The target is a fibronectin type III-like domain-containing protein from Erysipelotrichales.

Target sequence: MYGFGYGLSYSQFEYSKVSLSSKKMSMDTVIEASVIVENKSEYEGVETVQMYINDVVSSVSRPVKELKGIKKITLKPYEKKKVDFIITNEMLKFYRCDMKYDSEAGKFIVYIGHDSLTNNEECFELIK

Starting minibinder: GVSRRENRRYKREYLKIYDEKHREYMKNEDFEEAEKLNDKLVEMYRSYRSGGDPREFLKEIRQ

This is the structural model for those sequences.
């Protein structure tokens, strides 16, 4: 059996749980969000790592997740790499019903994965 | 040297410029530039947490 030929039907990148430097941030601080990505295949591959953020309590009609960070990495067979993003207050802003562009204190979910459908998530809170 | 108060001011100034550029790159789907900008922000914050002077980072991002 030709493992490489068979394995070329898909590449497998595995994500660690999202690690946060803190579960809370203010308008003047940030959260570092990290994952370790592993190439589980025998072939070199490129992964585009994406960070999305969602406001848990938003009452306005918005996309469920918004892309806030992106990083392309190349992983040799079975290689692991750590990918780091910084969550800023600016990333939590949106146009409110009154058309002010601002963030709201509350709970948020950060997702880091292969695409917008990822379930690799962690909760944090913006405190005003 | 540079005091903690001055370093905090420089860090805040850096973040302001970062946020403006990052928002523009993401809006325009200029993801290669957004990625480069993110890498520099991570580098700056790690230096800053270790007591480093943000002024060289600030000079670079202003260009």
């Amino acid at each position: 059996m030709y493992g490489f030929g068979y394995g070329l039907s898909y590449s497998q990148f595995e994500y660690s749980k999202v690690s946060l430097s803190s579960k809370k941030m203010s308008m003047d601080t940030v959260i570092e969000a990290s994952v370790i990505v592993e190439n589980k295949s025998e072939y070199e591959g490129v992964e585009t790592v994406q960070m999305y953020i969602n406001d848990v309590v938003s009452s306005v009609s918005r996309p469920v997740k918004e892309l806030k960070g992106i990083k392309k990495i190349t992983l040799k067979p079975y290689e692991k790499k750590k990918v780091d993003f910084i969550i800023t207050n600016e990333m939590l802003k949106f146009y409110r019903c009154d058309m002010k562009y601002d963030s709201e204190a509350g709970k948020f979910i950060v997702y880091i994965g292969h695409d917008s459908l990822t379930n690799n998530e962690e909760c944090f809170e913006l405190i005003k | 040297g540079v005091s903690r108060r001055e370093n905090r001011r420089y860090k805040r100034e850096y973040l302001k410029i970062y946020d403006e550029k990052h928002r523009e790159y993401m809006k325009n789907e200029d993801f290669e530039e957004a990625e480069k900008l993110n890498d520099k922000l991570v580098e700056m914050y790690r230096s800053y947490r270790s007591g480093g002077d943000p002024r060289e980072f600030l000079k670079e991002i202003r260009q």

All structures and effects described here come from calculation, and none has been measured in the lab.

F31Y+Y45F+R49L leaves predicted binding about where it starts. On the binder's second helix, F31 lies against the target's L67 and I70, and tyrosine keeps only I70. Position 45 covers target V30 with or without its hydroxyl. Leucine at 49 gives up the salt bridge to target E32, while binder N38 gains a hydrogen bond to the backbone of target I86. These changes may be minor or may cancel, and the starting sequence remains the working design.

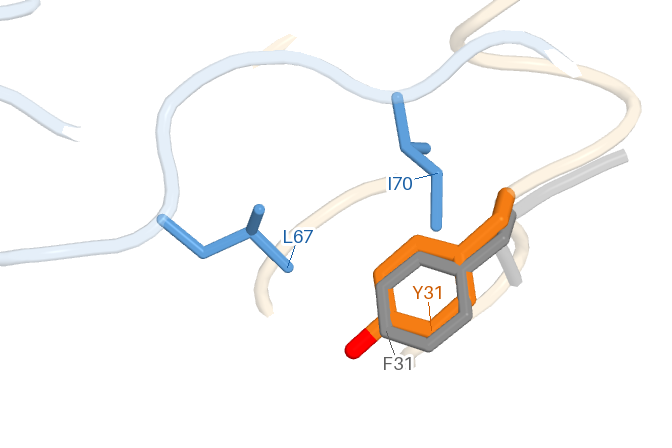
F31Y beside target L67 and I70, with the old side chain gray, the new one orange and target residues blue. Dashes in these pictures mark polar contacts in a single prediction; some don't hold up in repeat predictions, and the text doesn't count them.

R23S+F31H+E35L is strongly disfavored by the calculation, which finds no reliable way to dock it. In the working design, R23 on the first helix pairs with target E90, and E35 rests on target K71 while hydrogen bonding to the backbone of K72. Serine and leucine cannot reproduce those polar interactions, and histidine is less hydrophobic than F31. Any of these could be responsible.

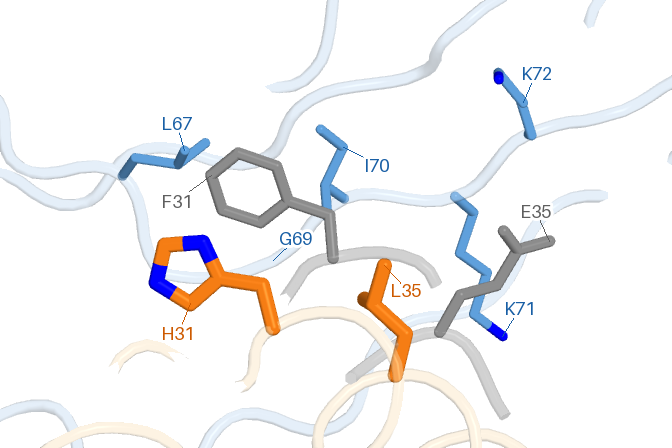
E35L and F31H near target L67, I70, K71 and K72.

Predicted binding is much weaker for H22D+M26Y+V42W+Y45V, and its placement is uncertain. Binder H22 only grazes the target, but M26 sits against target L67 and K68, and V42 against D84 and I86. Large aromatics may crowd those spots, while valine at 45 may fall short of target V30.

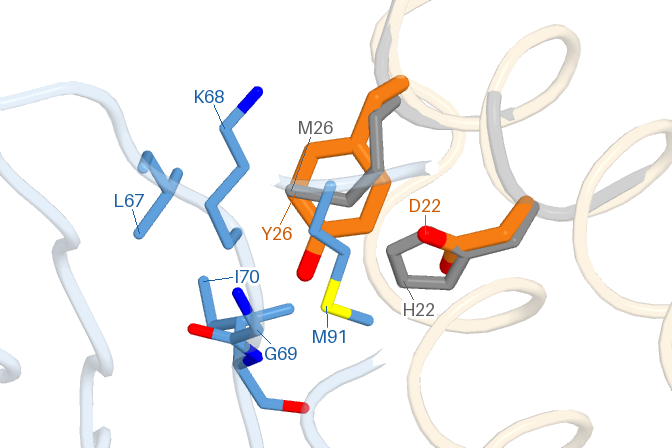
M26Y and H22D laid onto the earlier pose, by target L67, K68 and M91.

V2I makes no appreciable difference to predicted binding. Neither side chain keeps in contact with the target from this end of the first helix. Elsewhere, binder R12 picks up a salt bridge to target D28 and binder E35 touches target K72, without evident benefit, so the replacement is not kept.

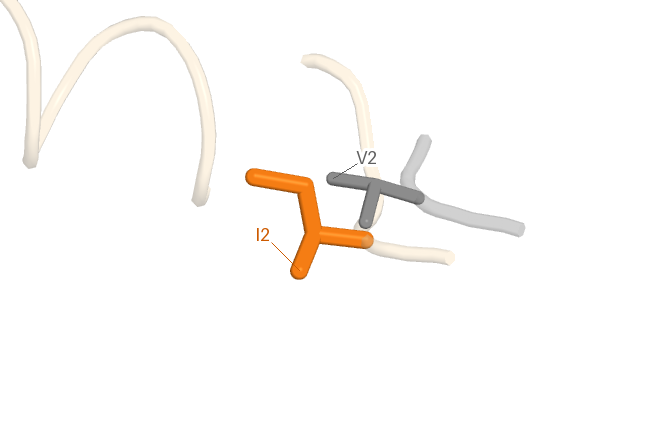
V2I, with no target residue near enough to draw.

The calculation disfavors D19Y+M26L+E35D+D39A and cannot settle on a binding mode. Binder D19 normally hydrogen bonds to target T88, and D39 forms a salt bridge with target K71. Both carboxylates disappear here, and the side chains at 26 and 35 get shorter. Lost pairing and lost reach are both plausible causes.

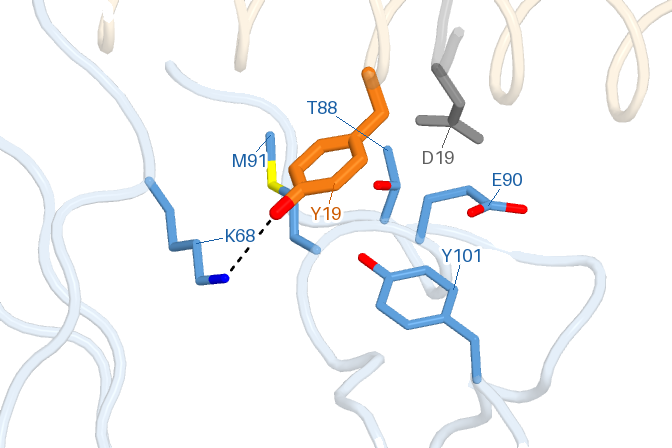
D19Y among target K68, T88, E90 and M91.

With L15A+N38I+Y45K+R46K, predicted binding is far weaker and no trustworthy complex emerges. Binder L15 and Y45 both cover target V30, a job that suits neither a small alanine nor a charged lysine. Isoleucine cannot make N38's hydrogen bond to the backbone of target D84, and lysine may not span target E32 and D84 as R46 does.

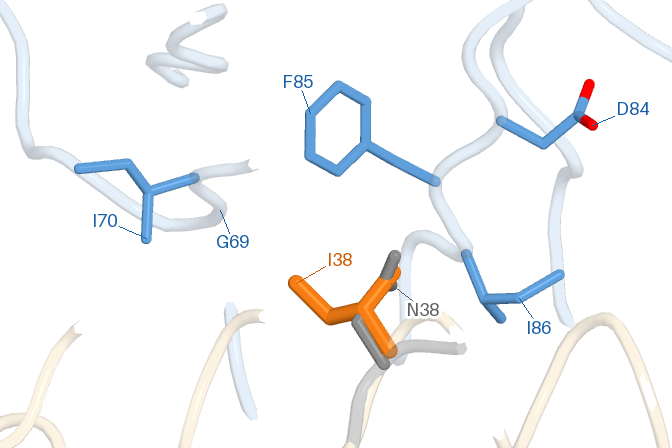
N38I laid onto the earlier pose, next to target D84, F85 and I86.

F31R+E35I+N38P+R46Q is also heavily disfavored, with no dependable docked structure. It puts a charge where F31 meets the target's hydrophobic L67 and I70, and removes the charges at binder positions 35 and 46. Proline at 38 is also likely to distort the second helix, so there are several possible explanations.

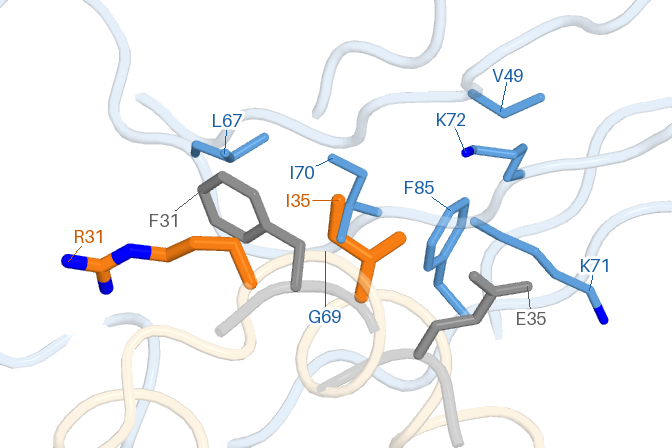
F31R and E35I laid onto the earlier pose, around target L67, I70, K71 and K72.

For R49K, predicted binding is essentially unchanged. Lysine fails to hold the salt bridge to target E32, and the bridge from binder R12 to target D28 appears again. Together with the mutant containing R49L, this suggests that the pairing at 49 is dispensable. The working design stays as it is.

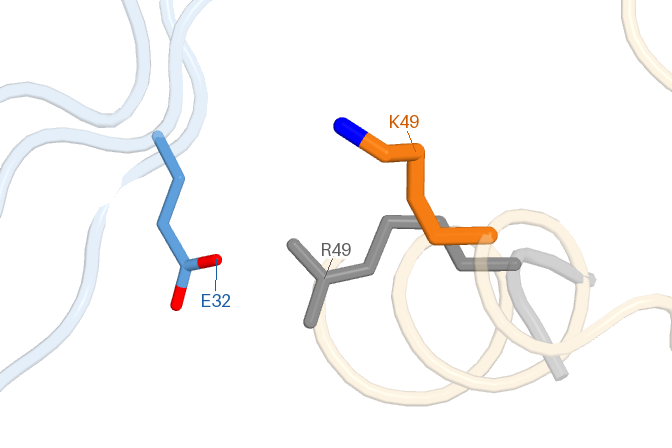
R49K near target E32.

D19E+R23K+F31L+V42I gives much weaker predicted binding, and the model cannot place it with confidence. Each replacement is conservative, but together they alter the binder's reach or shape at target T88, E90, L67 and I86. Keeping the same class of side chain appears to be insufficient when so much of the fit changes at once.

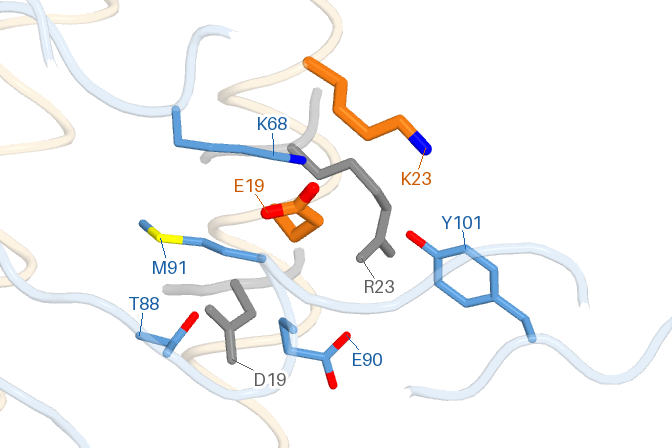
D19E and R23K near target T88, E90 and M91.

On its own, D19E weakens predicted binding. Glutamate loses aspartate's hydrogen bond to target T88 but still lies against the negatively charged target E90. The extra methylene apparently spoils the useful interaction while leaving the repulsion in place.

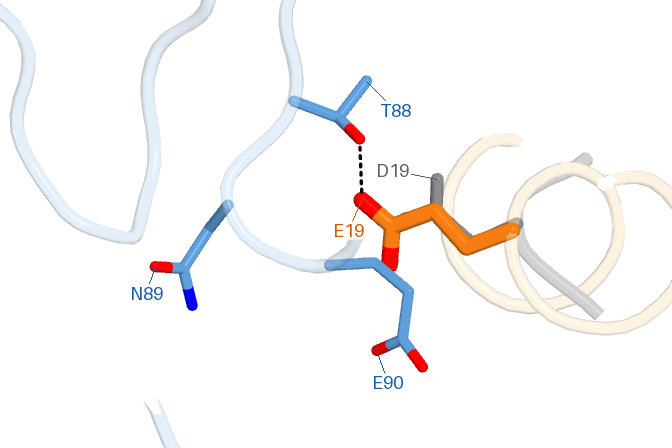
D19E beside target T88, N89 and E90.

H22Y+F31Y+E35Y+D39L is disfavored by the calculation. It does make new contacts: binder Y22 hydrogen bonds to the backbone of target K68 and rests on M91, while binder Y35 lies on target K71 and F85 and bonds to the backbone of D84 instead of K72. Binder N38 switches its backbone partner from target D84 to I86.

On the other side of the ledger, L39 cannot form the salt bridge to target K71, Y31 lets go of target L67, D19 loses its bond to target T88, and V42 leaves target D84. The added aromatic contacts do not seem to make up for the displaced ones.

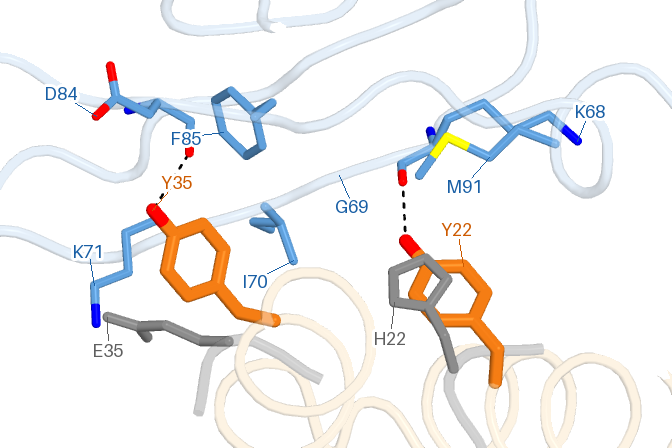
E35Y and H22Y with target K68, K71, D84, F85 and M91.

R49H sharply weakens predicted binding and leaves the binder's position unresolved. Losing the salt bridge to target E32 is not a sufficient explanation, because the lysine and leucine mutants lose it too and hold steady. The contacts do not reveal why histidine differs.

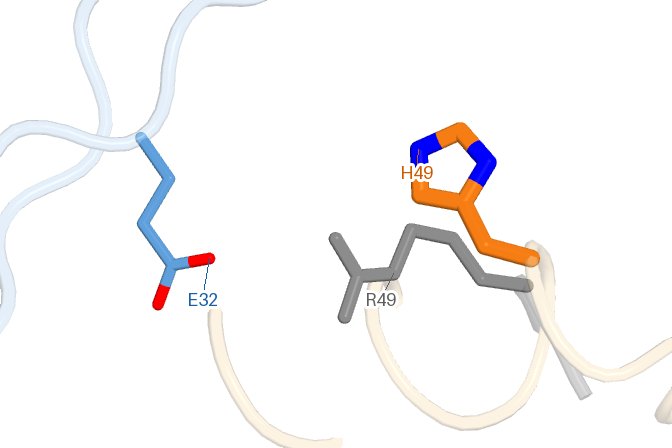
R49H near target E32.

The calculation strongly disfavors R46F and returns no credible arrangement of the complex. Arginine here bridges the target's E32 and D84, despite the like charge of target K82 nearby. A phenyl ring offers those carboxylates neither charge nor hydrogen bonds, so this single replacement points to R46 as an electrostatic anchor.

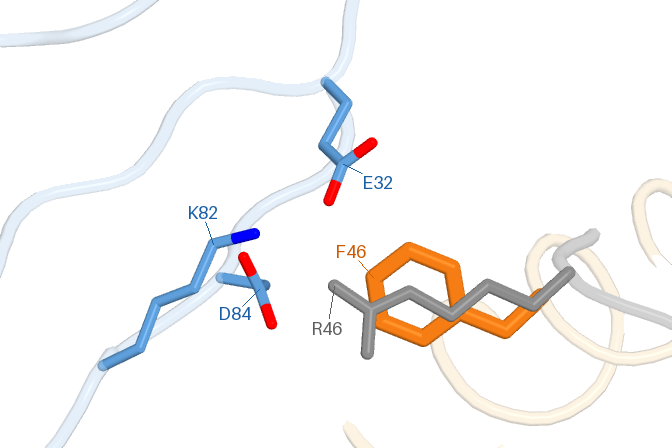
R46F facing target E32, K82 and D84.

K11F makes predicted binding much stronger. The lysine on the first helix only brushes target D28, whereas phenylalanine settles onto target V30, joining binder L15 and Y45 around it. Y45 now also reaches target I86, and binder R12 pairs with target D28. That salt bridge also appears in mutants with no gain, so better hydrophobic cover of V30 is the likelier cause. This mutant becomes the working design.

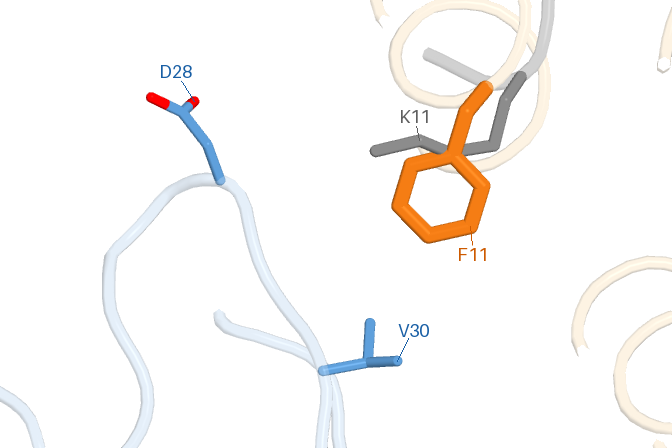
K11F next to target D28 and V30.

Added to that background, R12K+Y18F+K59R is favored by the calculation. Lysine at 12 preserves the salt bridge to target D28, and position 59, on the third helix, makes no lasting contact in either form. The clearest change is at 18, where tyrosine only skims target T88 and M91 but phenylalanine packs against both. Dropping the hydroxyl may let the ring sit closer, though no mutant tests that alone. All three replacements enter the working design.

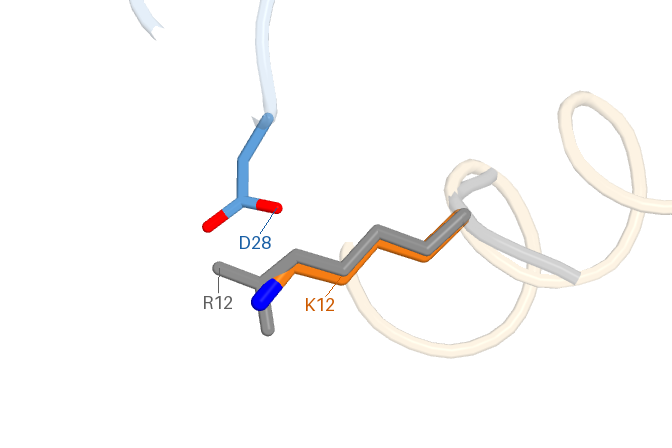
R12K beside target D28.

Predicted binding is far weaker with R8N+F31L+Y45K. Asparagine loses the faint touch of binder R8 on target D28. Leucine at 31 keeps target I70 but loses L67, and lysine at 45 keeps target V30 but loses I86. Thinner cover of these hydrophobic patches is a reasonable explanation, and a restored salt bridge from binder R49 to target E32 does not rescue the mutant.

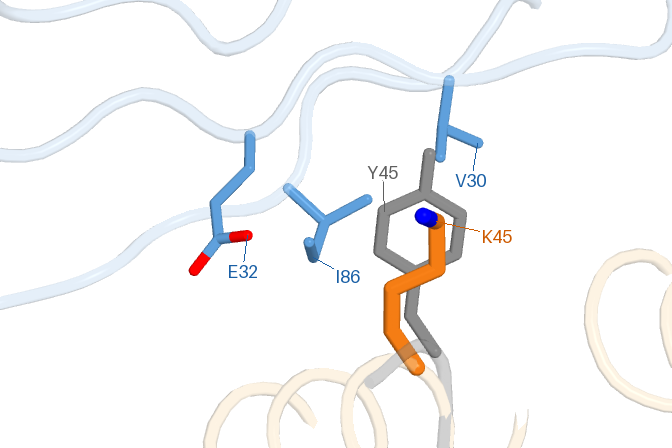
Y45K among target V30, E32 and I86.

R8L+L41A+Y45F+S50K strengthens predicted binding. Binder F45 retains target V30 and I86 and extends to E32, while alanine at 41 largely withdraws from target I86. Position 8 remains marginal and position 50 stays out of contact. The smaller residue at 41 might give the ring room to settle, but Y45F also occurs in a mutant with no gain, so it cannot take the credit by itself. The whole set goes into the working design.

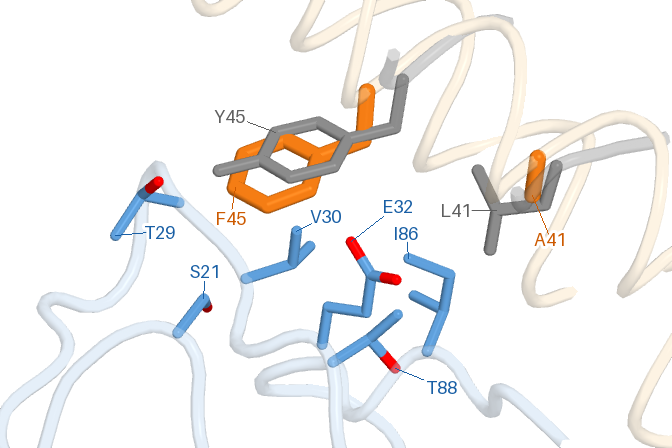
Y45F and L41A near target V30, E32 and I86.

M26E is strongly disfavored by the calculation. In the working design, methionine lies across target L67, K68 and I70. Glutamate makes only glancing contact with L67 and K68 and forms no salt bridge with the lysine, and a new contact between binder H22 and target M91 does not compensate. The site appears to need a flexible nonpolar chain more than a complementary charge, so M26 stays.

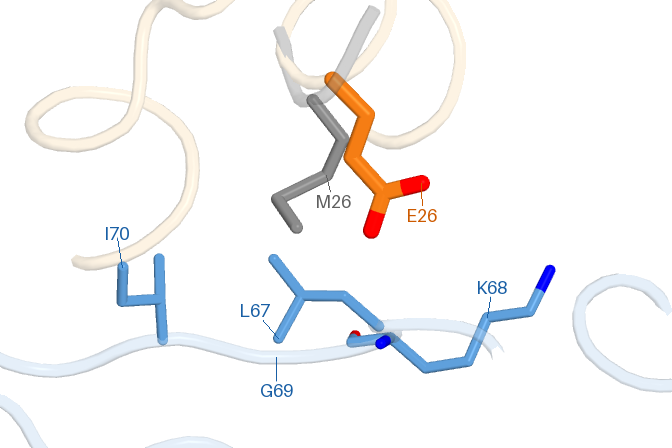
M26E beside target L67, K68 and I70.

The best design overall carries R8L+K11F+R12K+Y18F+L41A+Y45F+S50K+K59R. Its interface is modelled with confidence, and its predicted binding is much stronger than that of the starting minibinder.

Final sequence: GVSRRENLRYFKEYLKIFDEKHREYMKNEDFEEAEKLNDKAVEMFRSYRKGGDPREFLREIRQ

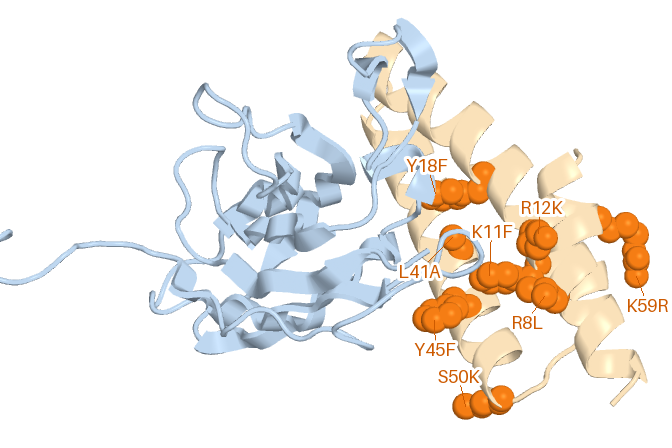
The final complex, with the target pale blue, the binder pale orange and side chains that differ from the start as orange spheres.

For this target, the predictions favor hydrophobic cover supported by well-placed polar side chains on the binder's first two helices. Binder F11, L15 and F45 surround target V30, with F11 giving the clearest single gain, and binder V42 and F45 cover target I86. Binder M26 and F31 lie over target L67 and I70, and F18 meets target T88 and M91.

Among the binder's polar positions, the calculation prefers arginine at 46 for target E32 and D84, and the short aspartate at 19 for target T88. The best design also retains binder R23 against target E90, E35 and D39 at target K71, and N38 bonded to the backbone of target D84 and I86, although these are only ever replaced in groups. Either lysine or arginine at 12 can pair with target D28.

The predictions argue against glutamate at binder positions 19 and 26, phenylalanine at 46, and histidine at 49, even though the salt bridge at 49 seems optional. With less certainty, since the evidence comes from combined replacements, they also discourage small or charged side chains in place of the aromatic rings at 31 and 45.